# Residue replacements in a nanobody designed against an HPt domain-containing protein

The target was an HPt domain-containing protein from Rhodobacterales.

Target sequence: MRAENVVALRLCEQIRQDAEPIAAIYRDLGTASAEHVVSRALGELALAMAGLADRVRAHDLADLDRQLRRLQGMAGPLGMVSLAEVAGDVRVCLTRADVTAFAAVWARLLRVAERSLSADTDLLDQTI

Starting nanobody sequence (numbered sequentially, not by an antibody scheme): DVQLVESGGGLVQAGGSLRLSCAASGFTFDDSFEYWGRQAPGKGREWVSGILFFFGVTAYAKSVKGRFTISRDNAKNTLYLQMNNLKPEDTALYYCARRDRNDPSSLYWGQGTQVTVSS

Folding the sequences together gives this model.
Amino acid sequence: MRAENVVALRLCEQIRQDAEPIAAIYRDLGTASAEHVVSRALGELALAMAGLADRVRAHDLADLDRQLRRLQGMAGPLGMVSLAEVAGDVRVCLTRADVTAFAAVWARLLRVAERSLSADTDLLDQTI
Amino acid sequence: DVQLVESGGGLVQAGGSLRLSCAASGFTFDDSFEYWGRQAPGKGREWVSGILFFFGVTAYAKSVKGRFTISRDNAKNTLYLQMNNLKPEDTALYYCARRDRNDPSSLYWGQGTQVTVSS
């Protein structure tokens, strides 16, 4: 997807990715097996994120803390440092019942998740 | 500190089964990639099977797919490898391994458990 109108948003939303966790999987398993594992893991993270977004949209927040902890656990093994951090920030907002901060940090989580997934998916999609 | 201890190896006839265990201490198995590897006499180490538990993702080397099953019991903090239809070429020192969550360049593994498959 070409994003001419999104360039400023991408530049404003800096993300930190640690390449070593995925690189380690490649070293341990070899290219074909690692691509399979990583592709499956990215798909599961995308589904988890979509499910979270649907629940928040529907105001179903009862289980949100547990699902955010799961998201942090998925982000770590893939080196998605910013995603794990922002998911943690949302959890802090929930603990403090800070509605205003929650709305802002939630919006940031959505942007960081999109950027984090696009970066890794682009690497996988470059192979024909 | 972090320690992985493998057990369940032994001598078994071809076609037999064994279940290997890997008990973790000093940490709890989490969302990191955990796997079983093996080293046959005179050969390098090779991966066998791996798991990303919270993703529901398992993977197997081609030589063991369909015969081996990896699993994890979180209550016992233990990783398992069920090995069925064993072949003499499965003879090796089997070890479990994981990378440090905070330093993925660091690989932890146990001392291993010997599996010997007689023909």

All structures and binding effects described here were predicted by computation, and none was measured experimentally.

## Trial 1: F55K and D100L

Under F55K and D100L, predicted binding was far worse than for the starting design. In the binder's CDR2, Phe55 had rested against target Ala41, Glu44, Met74, Pro77 and Leu78, whereas Asp100 in CDR3 had no stable contact. The variant could not be placed reliably. Lysine probably suited this largely nonpolar patch poorly, although its effect was not isolated.

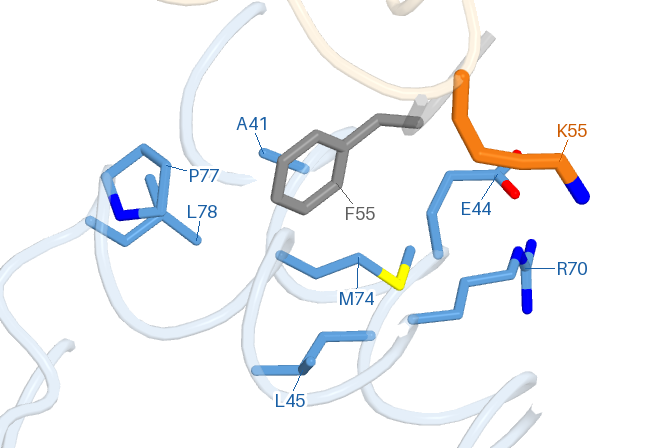
F55K is shown with the old side chain gray, the new one orange and target residues, including Glu44, Met74 and Leu78, blue. Throughout, dashed lines are the polar contacts of just the one model drawn; some don't hold up in repeat predictions, and the text doesn't count them.

## Trial 2: F33Y and V57K

Incorporating F33Y and V57K greatly reduced predicted affinity. Binder Phe33 (CDR1) had contacted target Ile25 and Leu29, and binder Val57 (CDR2) had contacted target Val37 and Arg40. No dependable binding mode emerged. A hydroxyl among aliphatic side chains, or a positive charge beside target Arg40, may have been responsible.

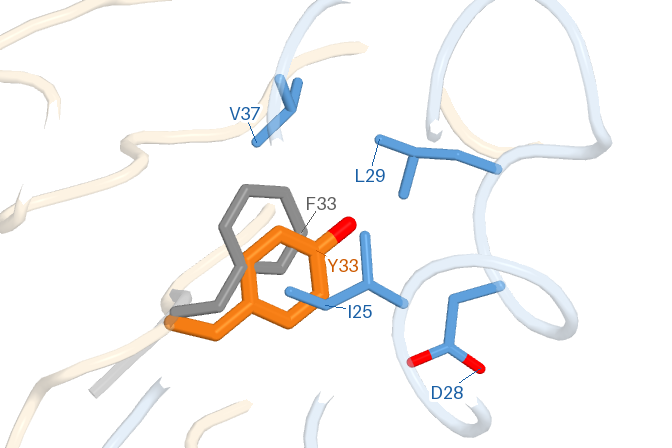
F33Y is shown near target Ile25, Asp28 and Leu29, with the variant superimposed on the earlier pose.

## Trial 3: D31R and R99Y

D31R and R99Y rendered the modelled binder much less sticky toward the target. Binder Asp31 (CDR1) had lain against target Gly73 and Pro77. Binder Arg99 (CDR3), though near the like charge of target Arg27, had touched target Ala24 and formed a salt bridge with Asp28. Tyrosine could not supply that bridge, but the variant's placement was uncertain and either replacement could have contributed.

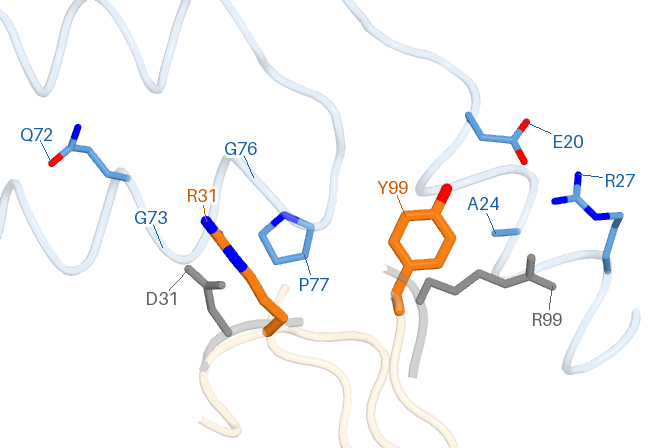
R99Y and D31R are shown near target Ala24, Arg27, Gly73 and Pro77, with the variant superimposed on the earlier pose.

## Trial 4: F55Y

The F55Y variant was predicted to lose much of its affinity, and its orientation on the target was unresolved. The only addition was a hydroxyl on the binder ring that had faced target Met74, Pro77 and Leu78. This suggested that the patch tolerated a polar group poorly, perhaps because burial stripped it of water without offering a hydrogen-bond partner.

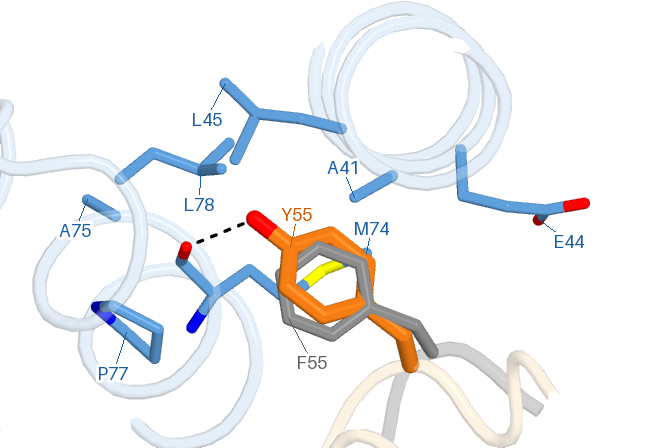
F55Y is shown among target Ala41, Glu44, Met74, Pro77 and Leu78.

## Trial 5: F33L and S106G

With F33L and S106G included, the binder was expected to fall far short of the starting design. Binder Phe33 had met target Ile25 and Leu29, while binder Ser106 (CDR3) had no persistent partner. No reliable complex was obtained. Leucine offered less bulk and glycine may have loosened the loop, but these effects could not be separated.

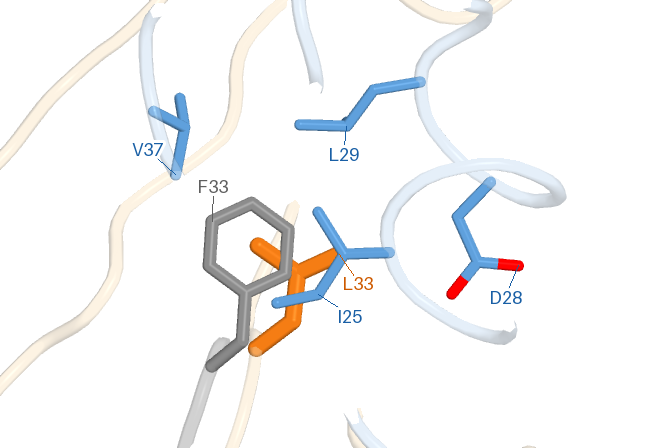
F33L is shown beside target Ile25, Asp28, Leu29 and Val37.

## Trial 6: F54M

The model suggested that F54M left affinity higher than before. Binder Phe54 (CDR2) had only grazed target Arg70, whereas methionine packed against it. A flexible side chain plausibly followed the long arginine more closely than a rigid ring could. F54M was carried forward in what became the best design so far.

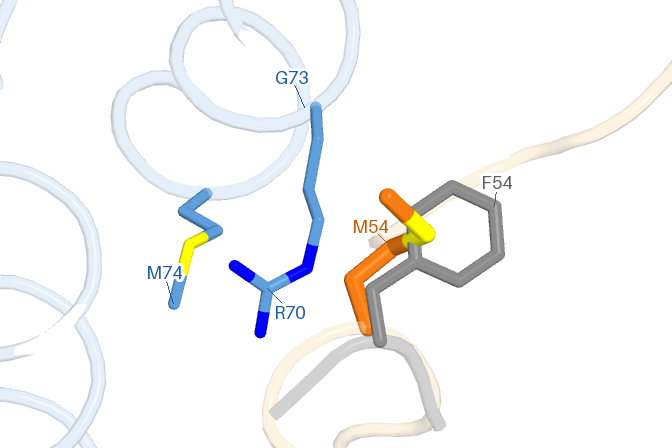
F54M is shown with target Arg70, Gly73 and Met74.

## Trial 7: V57I and R101P

Under V57I and R101P, computed binding was essentially unaffected. Binder Ile57 kept the contact with target Arg40 but exchanged Val37 for Ala41, and binder Leu52 also lost target Val37. In CDR3, proline gave up the faint contact of binder Arg101 with target Gly76. Packing appeared to shift without net benefit, and neither replacement was kept.

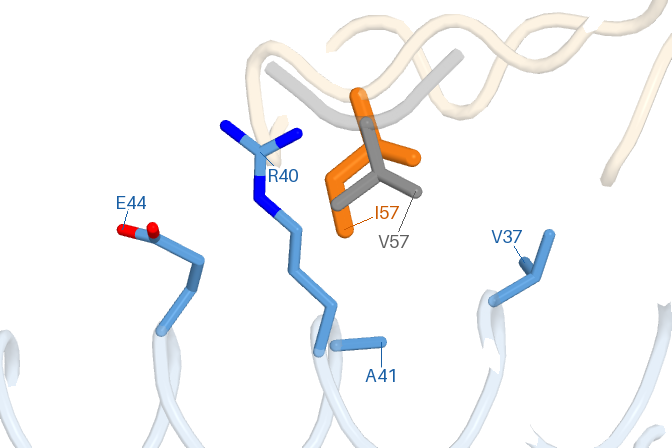
V57I is shown with target Val37, Arg40, Ala41 and Glu44.

## Trial 8: P104R

Incorporating P104R did not appreciably alter predicted affinity. At this binder CDR3 position, arginine lay against target Glu20 and Pro21, as proline had. The new positive charge formed no salt bridge with the glutamate, which may explain the lack of gain. Proline was retained.

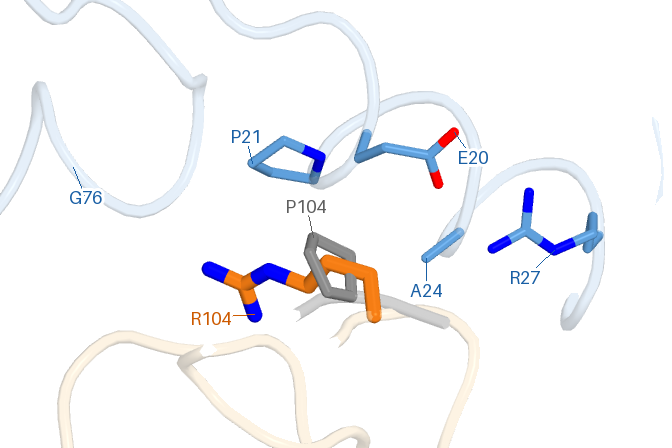
P104R is shown near target Glu20, Pro21 and Arg27.

## Trial 9: D31E and Y35F

D31E and Y35F made the predicted association far weaker. In CDR1, binder Asp31 had adjoined target Gly73 and Pro77, and binder Tyr35 had adjoined target Asp28. The variant had no well-defined placement. Either removing the hydroxyl near an acidic residue or lengthening the side chain at position 31 could have been costly.

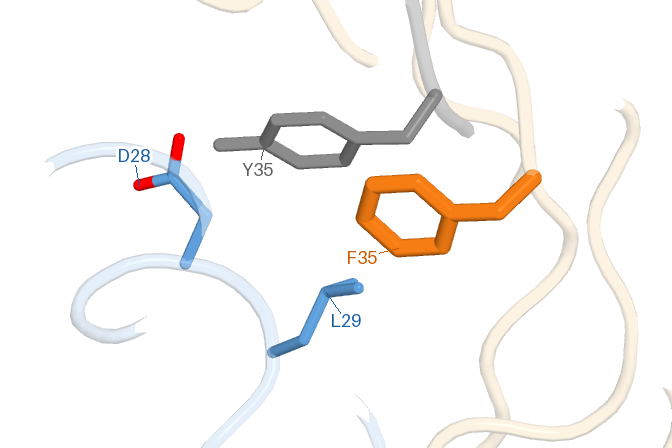
Y35F is shown beside target Asp28 and Leu29.

## Trial 10: Y35S

The Y35S variant suffered a large loss of computed affinity. Serine did not maintain the tyrosine's contact with target Asp28. Hydrogen bonds also disappeared elsewhere, from binder framework Trp47 to the backbone of target Leu29, and from the backbone of binder Thr58 to target Arg40. The large tyrosine therefore seemed to help seat the wider interface.

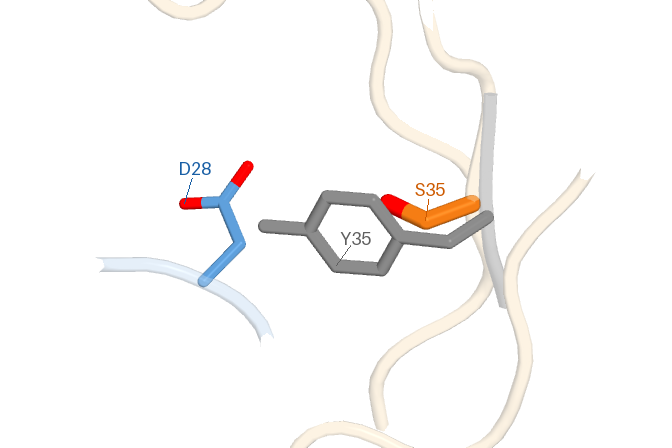
Y35S is shown with target Asp28.

## Trial 11: G56V and S105R

Carrying G56V and S105R, the binder was predicted to underperform the best design so far by a wide margin. Binder Gly56 (CDR2) and Ser105 (CDR3) had lightly brushed target Arg40 and Arg27, respectively. The new contacts could not be established. Valine may have strained a turn that favored glycine, or the added arginine may have been repelled by target Arg27.

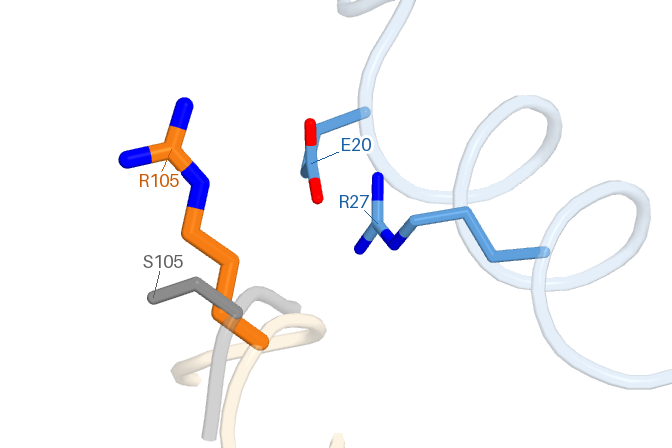
S105R is shown with target Glu20 and Arg27.

## Trial 12: Y35N and M54T

Modelling suggested that Y35N and M54T left affinity much lower than before. Binder Tyr35 had leaned on target Asp28, and binder Met54 on target Arg70. Both became shorter polar residues, and no trustworthy arrangement was found. By analogy with Y35S, losing the tyrosine might have sufficed, although the share of M54T remained unknown.

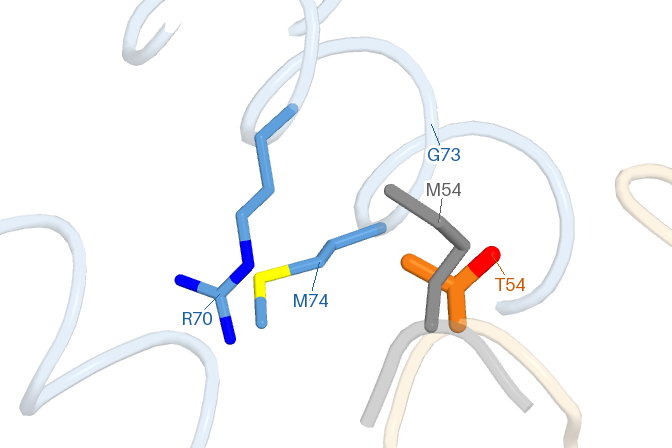
M54T is shown near target Arg70, Gly73 and Met74.

## Trial 13: V57I

Under V57I alone, predicted binding was about the same. Binder Ile57 again touched target Arg40 and Ala41 in place of Val37 and Arg40. Binder Met54 gained target Met74, while binder Leu52 and Phe55 lost target Val37 and Glu44, respectively. Gains and losses apparently cancelled, and valine was retained.

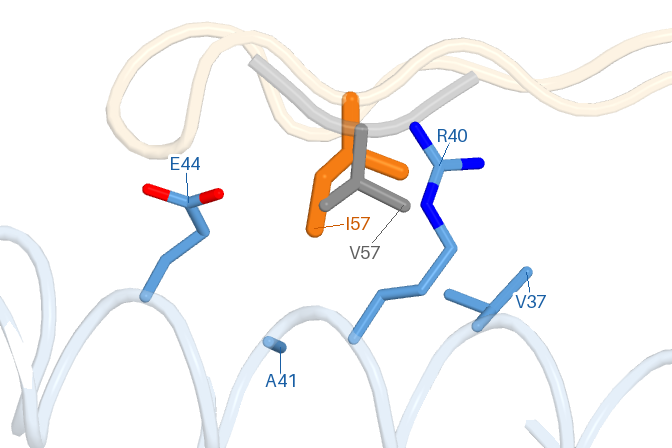
V57I is shown alongside target Val37, Arg40, Ala41 and Glu44.

## Trial 14: S105W

Incorporating S105W sharply reduced modelled affinity. Where serine had scarcely reached target Arg27, tryptophan lay against both Glu20 and Arg27, but neighboring binder Pro104 lost target Pro21. The bulky ring may have displaced CDR3, although the contacts alone did not explain so large a loss.

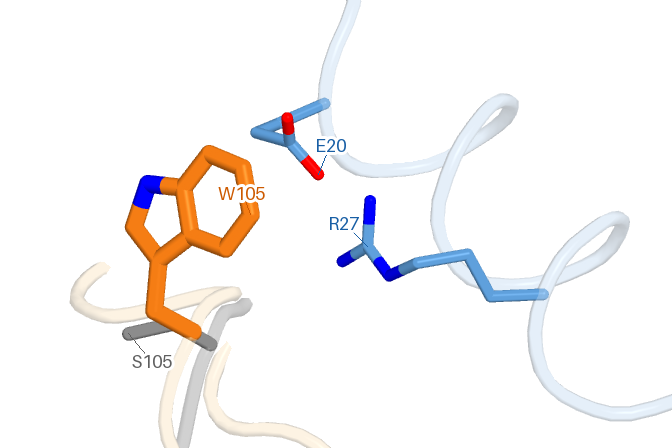
S105W is shown beside target Glu20 and Arg27.

## Trial 15: F33L and R101L

F33L and R101L rendered the modelled binder stickier toward the target. Binder Leu33 kept target Ile25 and Leu29 and added Asp28. Binder Leu101 engaged target Pro21, Ile25 and Pro77, where arginine had only skimmed Gly76. Meanwhile, binder Asp31 lost target Gly73, and binder Trp47 lost its hydrogen bond to target Leu29.

Because F33L had fared poorly alongside S106G, the new nonpolar packing at position 101 was a plausible source of the gain, but neither replacement was tested alone. Both joined F54M in the best design so far.

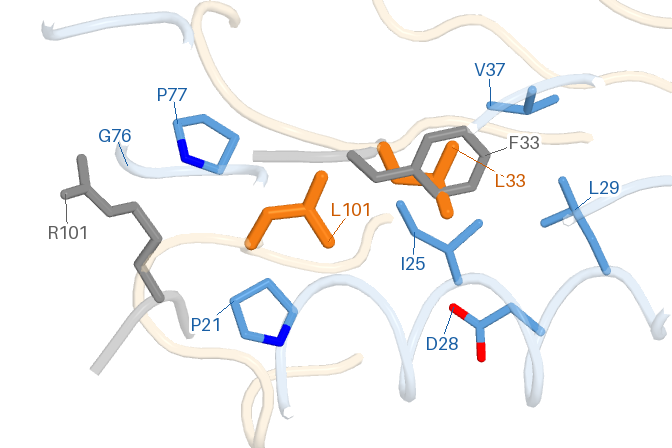
F33L and R101L are shown with target Pro21, Ile25, Asp28, Leu29 and Pro77.

## Trial 16: F55I and G56D

The variant with F55I and G56D was predicted to lose a great deal of affinity. Binder Ile55 retained target Ala41, Glu44 and Met74 but no longer reached Leu78, and binder Asp56 lacked glycine's slight contact with target Arg40. Binder Met54 picked up target Pro77 and Leu78, evidently without compensating. Poorer filling of the patch or loss of glycine's flexibility could have been the cause.

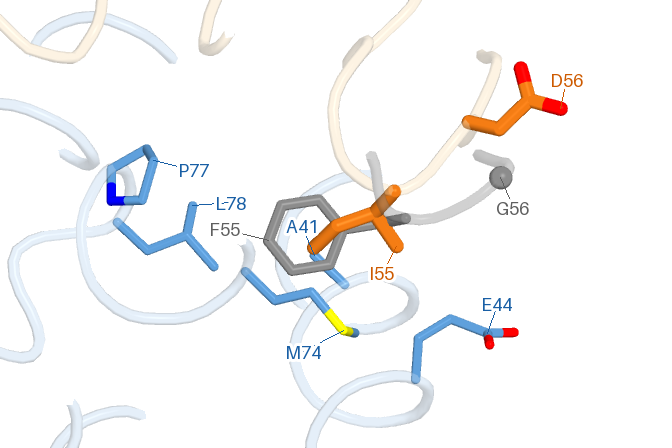
F55I and G56D are shown near target Ala41, Glu44, Met74 and Leu78.

## Trial 17: V57I and N102L

With V57I and N102L included, the binder was expected to track the best design so far closely. Binder Ile57 added target Ala41 while keeping Val37 and Arg40. Binder Leu102 (CDR3) settled against target Gly76 and Pro77, which asparagine had hardly reached. The contacts did not explain why this extra packing brought no gain, and the pair was not adopted.

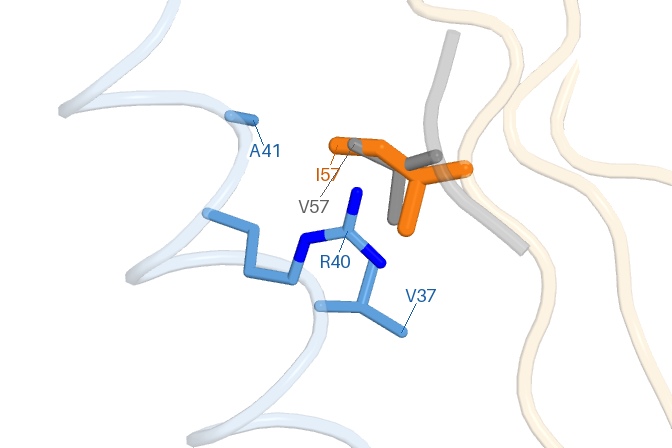
V57I is shown with target Val37, Arg40 and Ala41.

## Trial 18: M54P and V57I

The model suggested that M54P and V57I raised affinity. Binder Met54, by then resting on target Met74, gave way to a proline against target Pro77, and binder Ile57 spanned target Val37, Arg40 and Ala41. Binder Leu52 gained target Ile25, while the backbone hydrogen bond between binder Thr58 and target Arg40 was lost. Since V57I had been neutral earlier, proline may have helped by shaping CDR2, alone or together with isoleucine. Both replacements were kept.

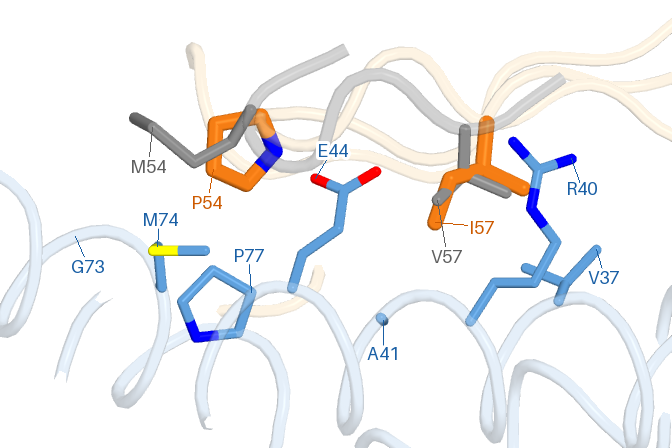
V57I and M54P are shown with target Val37, Arg40, Ala41, Met74 and Pro77.

## Final design and preferences of the target

The best design overall differed from the start by F33L, F54P, V57I and R101L. It was predicted to bind far better than the starting design, and its interface was modelled with confidence.

Final sequence: DVQLVESGGGLVQAGGSLRLSCAASGFTFDDSLEYWGRQAPGKGREWVSGILFPFGITAYAKSVKGRFTISRDNAKNTLYLQMNNLKPEDTALYYCARRDLNDPSSLYWGQGTQVTVSS

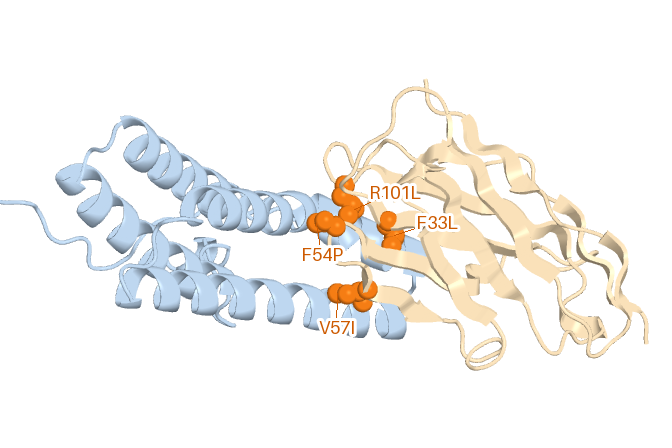
The whole final complex is shown with the target pale blue, the binder pale orange and the side chains that differ from the start as orange spheres.

The predictions favored close nonpolar packing against the target's helices. Binder position 55 was best served by phenylalanine, against target Ala41, Glu44, Met74 and Leu78. Leucines at binder positions 33 and 101, introduced together, covered target Ile25, Leu29 and Pro77. Binder Pro54 and Ile57, also introduced together, met target Pro77 and the Val37, Arg40 and Ala41 surface, with binder Trp47 and Leu52 extending the packing. Around target Asp28, the predictions favored keeping binder Tyr35 and the salt-bridging Arg99, although the latter was only changed in a pair. Binder position 104 accepted proline or arginine.

The clearest changes to avoid, according to the predictions, were a hydroxyl on the ring at binder position 55, a small side chain at 35 and tryptophan at 105. Lysine at 55 or 57, arginine at 105, and replacements of binder Asp31 or Gly56 were also disfavored, but only on the evidence of paired changes.